The target was bacterial 50S ribosomal protein L40e.

Target sequence: MDSNKDFLHRQLIRLGDMMGDGLHHEPDGKWIPREYKKIARALGLIPKHKKNTKGINEFMKKAIQKHRCQKCDETLKQTRSGSLRATCTGCGAKYQLGKRVRK

Starting nanobody, numbered sequentially: EVQLVESGGGVVQPGGSLRLSCAASGFTVSDNAMYWYRQAAGIERELIASINLDGSIEYVKSVKGRFTISRDNSENTMYLQMNSLRAEDTGLYYCATVLKPPDEPHYQHHWGQGTLVTVSS

Predicted structure:
Amino acid sequence: MDSNKDFLHRQLIRLGDMMGDGLHHEPDGKWIPREYKKIARALGLIPKHKKNTKGINEFMKKAIQKHRCQKCDETLKQTRSGSLRATCTGCGAKYQLGKRVRK
Amino acid sequence: EVQLVESGGGVVQPGGSLRLSCAASGFTVSDNAMYWYRQAAGIERELIASINLDGSIEYVKSVKGRFTISRDNSENTMYLQMNSLRAEDTGLYYCATVLKPPDEPHYQHHWGQGTLVTVSS
């Protein structure tokens, strides 16, 4: 186990102790659980932010077929696998074709 | 509710072996990253072994080759097999996980109460 990983585990415990003390409930304490989650995810301790890459790519494949660029009427292309964004193949205009839903 | 109960600690001679158990309830061991930490008197808890979410296993240098982490999913229990024990291994051993229970707003560590290991000559 490398020294960087050991450092991150120590920081995670310290952030957890701060939450045990209630510091994250202070007006300027909202960063504490955010950093905890970020470090925990980087260490592989919690699930990565779920990317429904397969489902998103299927959705985008359909959405690109239904829509054309509003500026130049050229076809759209998904920016990358797992993205809800597309760019125009003709003019480079950017479009957001979907939104993530949170419960 | 999330609970972790460590057991298997005791007094052992240098070079001896112990097997620690961590019985979990309120969550599934196989669905979570699981850890062993130890704490000697006057020192911060230190991570010694982990099973990560992807199933990979890691050890710190001081225990690698001597300790083995494992789990039994049918018993919802994690283990730490400790061999070739040394006086420096003396301490309170905790199992832990990081999760966000349904009614809680944030991820945080959940700890057991610990089990004491004493290696004495």
């Amino acid at each position: 186990m490398d020294s960087n990983k050991d450092f991150l585990h120590r920081q995670l415990i310290r952030l957890g102790d701060m939450m045990g003390d209630g510091l994250h409930h202070e007006p300027d304490g909202k960063w504490i659980p955010r950093e905890y989650k970020k470090i925990a995810r980087a260490l592989g301790l919690i699930p990565k932010h779920k990317k429904n890459t397969k489902g998103i790519n299927e959705f985008m494949k359909k959405a690109i077929q239904k829509h054309r660029c509003q500026k130049c009427d050229e076809t759209l292309k998904q920016t990358r696998s797992g993205s809800l964004r597309a760019t125009c193949t003709g003019c480079g205009a950017k479009y957001q074709l979907g939104k993530r839903v949170r419960k | 509710e999330v609970q972790l109960v460590e057991s298997g600690g005791g007094v052992v001679q240098p070079g001896g072996s112990l097997r620690l158990s961590c019985a979990a309830s309120g969550f599934t061991v196989s669905d979570n990253a699981m850890y062993w930490y130890r704490q000697a008197a006057g020192i911060e808890r230190e991570l010694i072994a982990s099973i990560n979410l992807d199933g990979s296993i890691e050890y710190v240098k001081s225990v690698k080759g001597r300790f083995t982490i494992s789990r039994d999913n049918s018993e919802n229990t994690m283990y730490l097999q400790m061999n070739s024990l040394r006086a420096e291994d003396t301490g309170l051993y905790y199992c832990a996980t990081v999760l966000k229970p349904p009614d809680e707003p944030h991820y945080q560590h959940h700890w057991g109460q610990g089990t004491l290991v004493t290696v004495s000559s």

All structures were predicted and each effect was judged from the computed interface, with nothing measured in a laboratory.

## Mutant 1

The starting nanobody, the initial template, received serine in place of Glu58, asparagine in place of His106 and aspartate in place of Tyr107. Glu58 had formed a salt bridge with target Lys5, while in CDR3 His106 had touched target Pro33 and Tyr107 had lain against target Tyr36, Lys37 and Ile46. Predicted affinity was lower. No reliable binding mode emerged; aspartate probably suited the tyrosine's largely nonpolar site poorly.

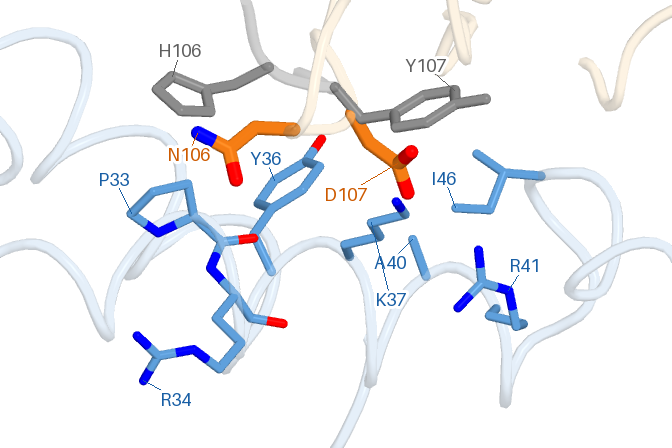
Aspartate in place of Tyr107 and asparagine in place of His106 (old gray, new orange), overlaid on the template pose near target Pro33, Tyr36 and Ile46 (blue). Only one of the repeated predictions is pictured each time, with dashes for its possible hydrogen bonds; the discussion ignores those that don't recur across predictions.

## Mutant 2

This mutant had glutamine in place of Glu58, methionine in place of Gln108 and phenylalanine in place of His109. Gln108 had grazed target Met19 and Tyr36; His109 had touched target Leu12 and hydrogen-bonded to Tyr36. The modelled interface deteriorated. The pose was uncertain, leaving the cause unresolved.

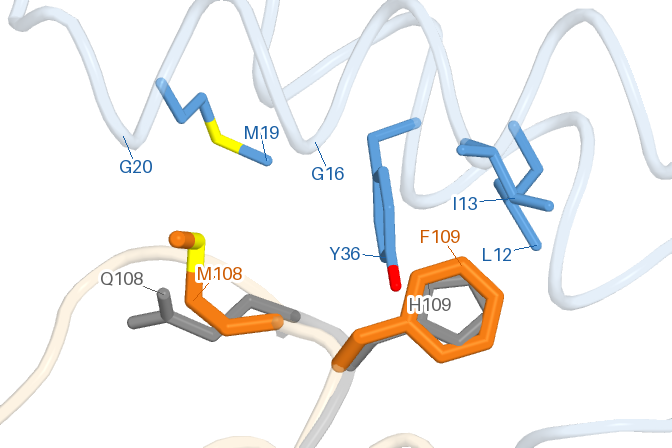
Phenylalanine in place of His109 and methionine in place of Gln108, overlaid near target Leu12, Met19 and Tyr36.

## Mutant 3

The edits were serine in place of Asn52, tyrosine in place of Glu58 and tryptophan in place of Tyr107. Only Asn52 had lacked a steady target partner. Predicted affinity was essentially unchanged, so the template stayed. Ser52 bonded to the backbone of target Leu43, Tyr58 to target Asp2 and Asp6, and Trp107 kept the tyrosine's partners while adding target Pro47. Contacts lost at target Met1 may have offset these gains.

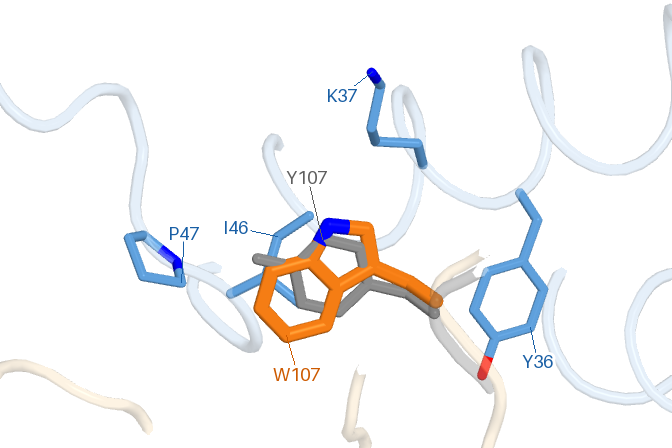
Tryptophan in place of Tyr107, with target Tyr36, Lys37, Ile46 and Pro47.

## Mutant 4

Valine in place of Leu53 accompanied methionine in place of Glu58 and glutamine in place of Tyr107. Leu53, in CDR2, had rested along the target's Gly44–Pro47 loop. The mutant underperformed in silico. It could not be placed reliably, perhaps because shorter valine and polar glutamine covered that loop less well.

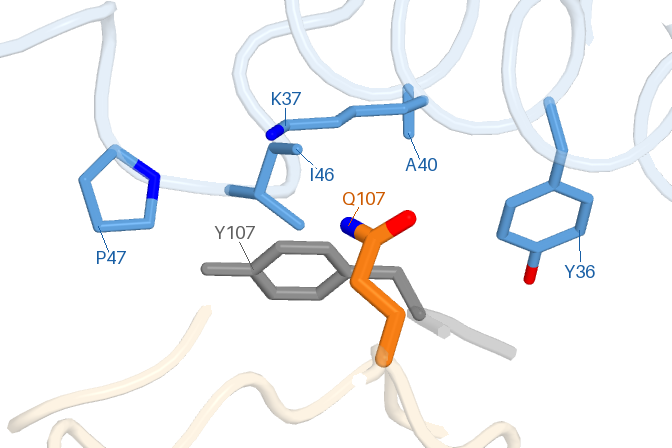
Glutamine in place of Tyr107, overlaid near target Tyr36 and Ile46.

## Mutant 5

Glutamine in place of Leu53, arginine in place of Tyr107 and glycine in place of His109 altered residues facing the target's loop and Tyr36. These edits were predicted to destabilize the complex. Contacts could not be assigned, but losing two rings and a leucine plausibly reduced packing.

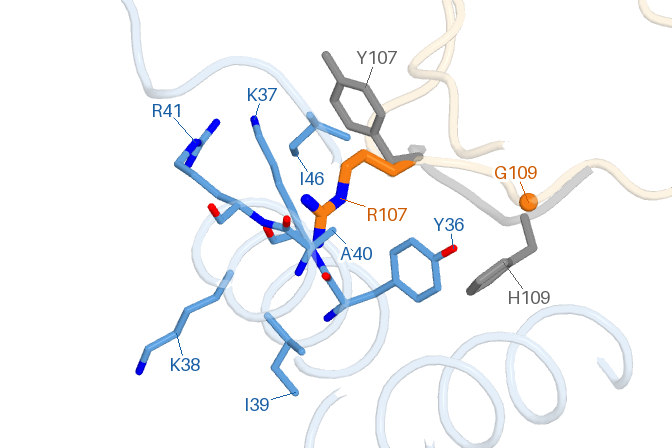
Arginine in place of Tyr107 and glycine in place of His109, overlaid near target Tyr36, Lys37 and Ile46.

## Mutant 6

The binder received alanine in place of Glu58, phenylalanine in place of Tyr59 and valine in place of Tyr107. Tyr59 had shared a backbone hydrogen bond with target Met1. Predicted affinity fell. The pose was unreliable; valine, though hydrophobic, may have been too small to span target Tyr36 and Ile46.

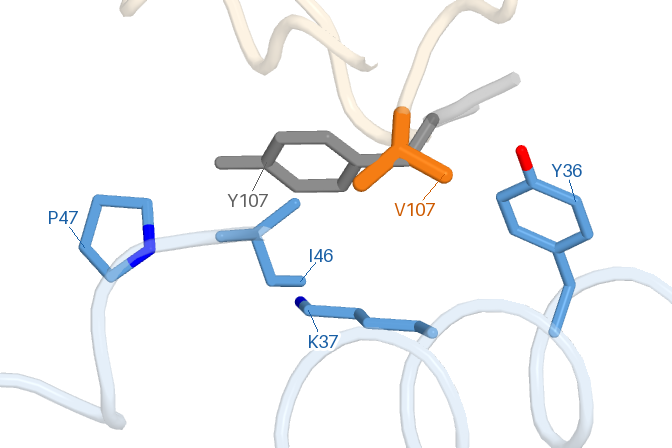
Valine in place of Tyr107, overlaid near target Tyr36 and Ile46.

## Mutant 7

Leucine in place of Glu58, alanine in place of Tyr107 and leucine in place of Gln108 changed the partner of target Lys5 and two neighbours of target Tyr36. The result underperformed the template in silico. No dependable pose emerged, and the leucines apparently could not compensate for the missing ring.

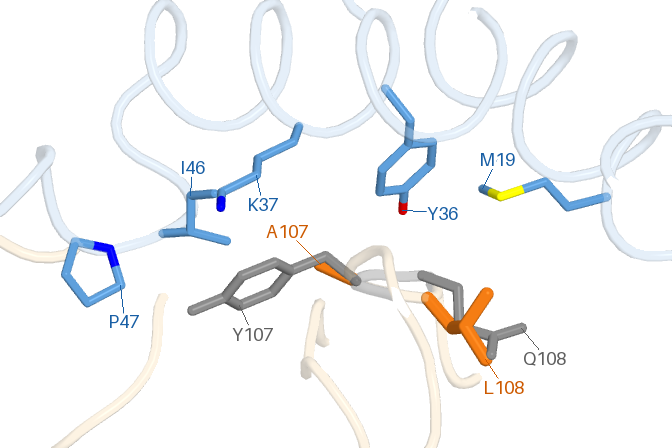
Alanine in place of Tyr107 and leucine in place of Gln108, overlaid near target Met19, Tyr36 and Ile46.

## Mutant 8

This mutant combined glutamine in place of Leu53, tryptophan in place of Glu58 and isoleucine in place of His106. The originals had met the target's loop, Lys5 and Pro33, respectively. The modelled interface worsened. Its geometry was uncertain, although polar glutamine plausibly matched the hydrophobic loop poorly.

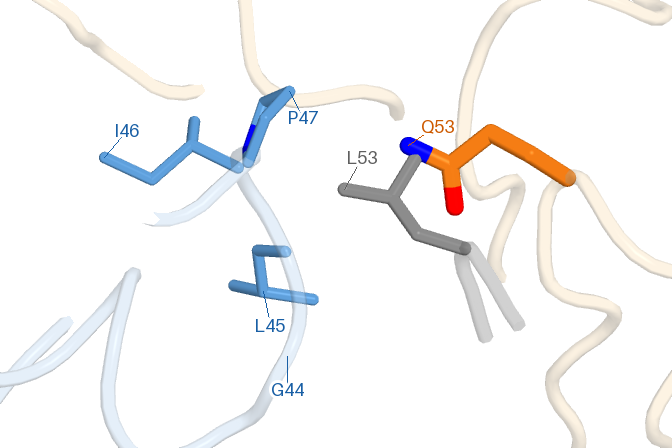
Glutamine in place of Leu53, with target Gly44 to Pro47.

## Mutant 9

The edits were aspartate in place of Tyr35, asparagine in place of Leu53 and arginine in place of Tyr59. Tyr35, in CDR1, had leaned against target Leu45. Predicted affinity dropped. No clear pose was found; burying charged or polar groups against that leucine was probably costly.

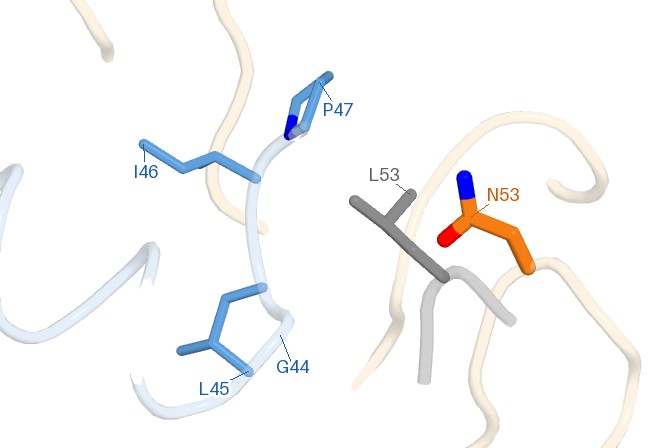
Asparagine in place of Leu53, overlaid near target Gly44 to Pro47.

## Mutant 10

Isoleucine in place of Leu53, serine in place of Glu58 and tyrosine in place of Gln108 changed residues beside the target's loop, Lys5 and Met19, respectively. The mutant roughly matched the template in silico and was not retained. Ile53 still engaged target Gly44 and Ile46, and Tyr108 reached target Met19 and His24. Ser58 made no salt bridge, suggesting that this contact was replaceable.

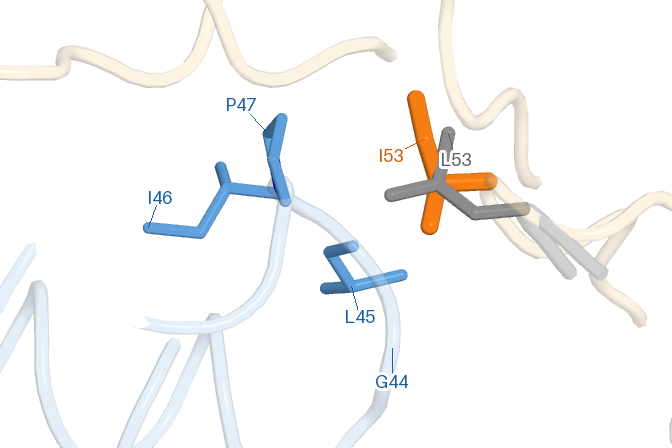
Isoleucine in place of Leu53, with target Gly44 to Pro47.

## Mutant 11

The binder received methionine in place of Tyr35, isoleucine in place of Glu58 and histidine in place of Tyr107, whose target partners had included Leu45, Lys5 and Tyr36, respectively. Predicted affinity was far higher, and this became the template. Met35 touched target Leu45, His107 retained target Tyr36 and Ile46, and Ile58 had no steady partner. The contacts did not explain so large a gain, though flexible methionine may have fitted Leu45 better.

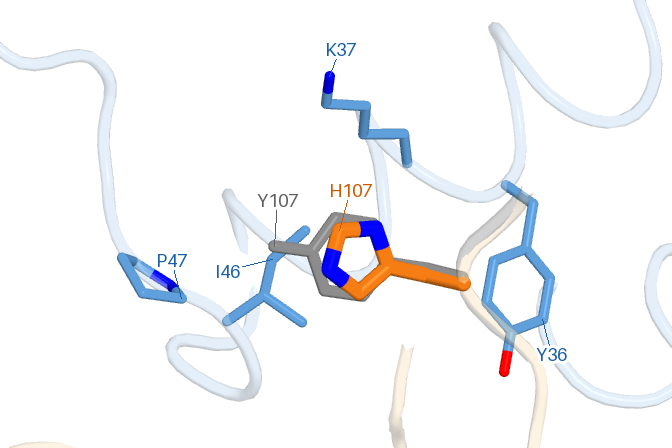
Histidine in place of Tyr107, with target Tyr36 and Ile46.

## Mutant 12

Threonine in place of Met35, phenylalanine in place of Asn52 and valine in place of Leu53 changed residues lining target Leu43 to Pro47, which Asn52 had only brushed. The modelled interface deteriorated sharply. No trustworthy pose remained; two shorter side chains and an added ring may have spoiled the fit around the loop.

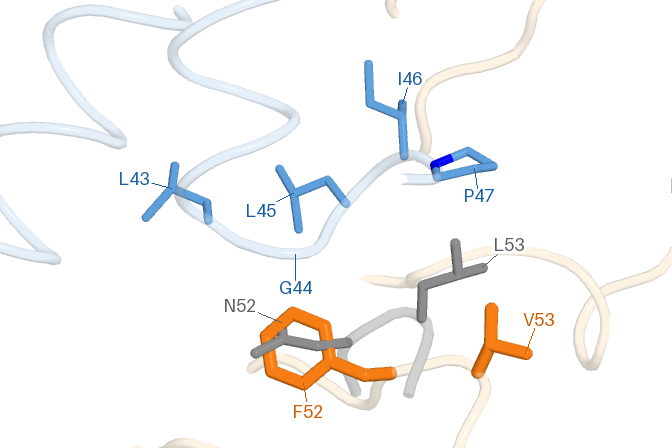
Phenylalanine in place of Asn52 and valine in place of Leu53, overlaid near target Leu43 to Pro47.

## Mutant 13

CDR3 received leucine in place of Val98, tyrosine in place of His107 and phenylalanine in place of His109. All three originals had touched target Tyr36. This mutant outperformed the template in silico and replaced it. Leu98 lay against target Leu45 and Ile46, Tyr107 against target Ile46 and Pro47, and Phe109 against target Leu12 and Ile13. Position 109 lost its hydrogen bonds to target Tyr36, but the Tyr107 backbone gained one, and Asn52 bonded to target Leu43. Fuller hydrophobic packing may have contributed.

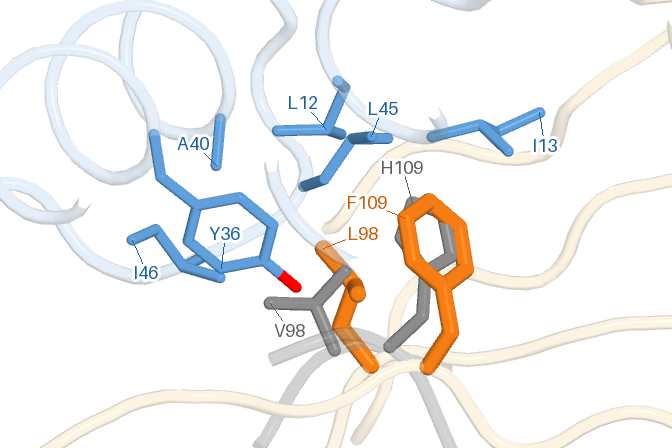
Phenylalanine in place of His109 and leucine in place of Val98, with target Leu12, Ile13, Leu45 and Ile46.

## Mutant 14

The edits were asparagine in place of Ile58, isoleucine in place of Leu98 and threonine in place of Phe109. In this template, those residues had touched target Lys5, Leu45/Ile46 and Leu12/Ile13, respectively. Predicted affinity was lower. Ile98 kept the loop contacts and Thr109 hydrogen-bonded to target Tyr36, but threonine no longer covered target Leu12 and Ile13, a likely cost.

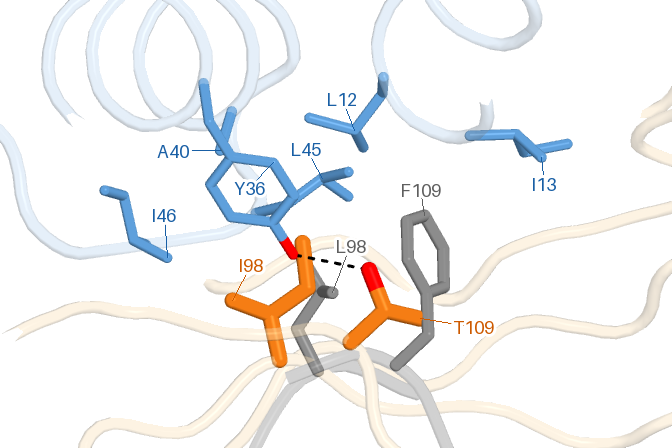
Isoleucine in place of Leu98 and threonine in place of Phe109, with target Leu12, Ile13, Tyr36 and Leu45.

## Mutant 15

At the same contact sites came glutamate in place of Ile58, valine in place of Leu98 and histidine in place of Phe109. Predicted affinity held about level, and the template stayed. The salt bridge to target Lys5 and the His109 bonds to target Tyr36 returned. This mutant differed from the starting nanobody only by Met35, implying that this edit supplied most of the overall predicted gain.

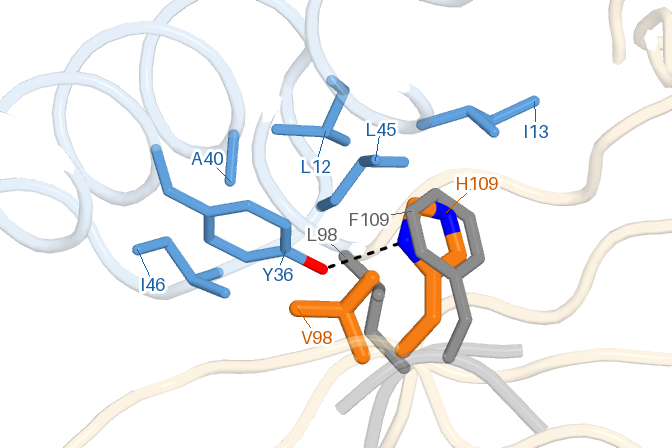
Histidine in place of Phe109 and valine in place of Leu98, with target Leu12, Tyr36 and Leu45.

## Mutant 16

This mutant had arginine in place of Ala33, phenylalanine in place of His106 and isoleucine in place of Phe109. Ala33 had touched target Leu45, and His106 target Met19 and Pro33. The combination was predicted to destabilize the complex severely. Its pose was unresolved; bulky, charged arginine may have crowded target Leu45.

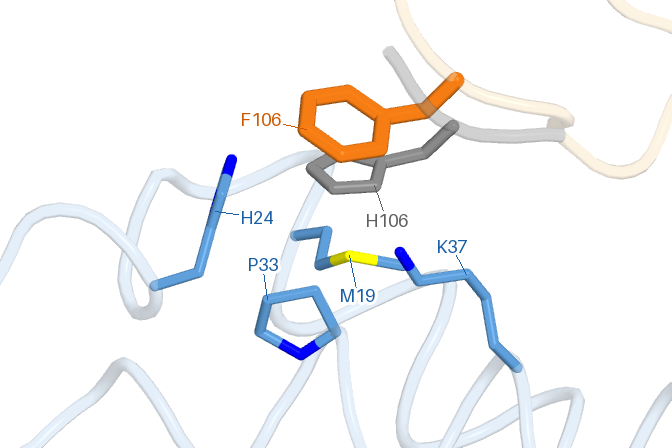
Phenylalanine in place of His106, overlaid near target Met19, His24 and Pro33.

## What the predictions favored

Mutant 13 was the best design, carrying Met35, Ile58, Leu98 and Phe109. It far outperformed the starting nanobody in silico, with moderate confidence in its interface.

Final sequence: EVQLVESGGGVVQPGGSLRLSCAASGFTVSDNAMMWYRQAAGIERELIASINLDGSIIYVKSVKGRFTISRDNSENTMYLQMNSLRAEDTGLYYCATLLKPPDEPHYQFHWGQGTLVTVSS

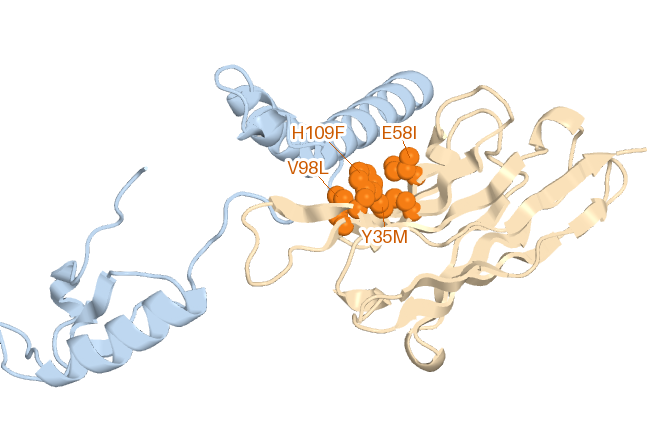
The final complex, with the target pale blue, the binder pale orange and side chains differing from the start as orange spheres.

The predictions favored nonpolar binder side chains around the target's Gly44–Pro47 loop: above all methionine at 35, with alanine at 33, leucine or isoleucine at 53, and valine or leucine at 98. They also favored an aromatic ring at binder position 107, beside target Tyr36 and Ile46, and phenylalanine or histidine at 109, over target Leu12 and Ile13. The unedited framework residues Tyr37, Glu44, Leu47 and Trp111 engaged the target helix bearing His9, Ile13 and Arg14, whereas the salt bridge from position 58 appeared dispensable.

The predictions disfavored mutants with charge at binder position 33 or 35, polar or shorter residues at 53, replacements for His106, or nonaromatic residues at 107. Those edits always came with others, so their individual costs remained inferences.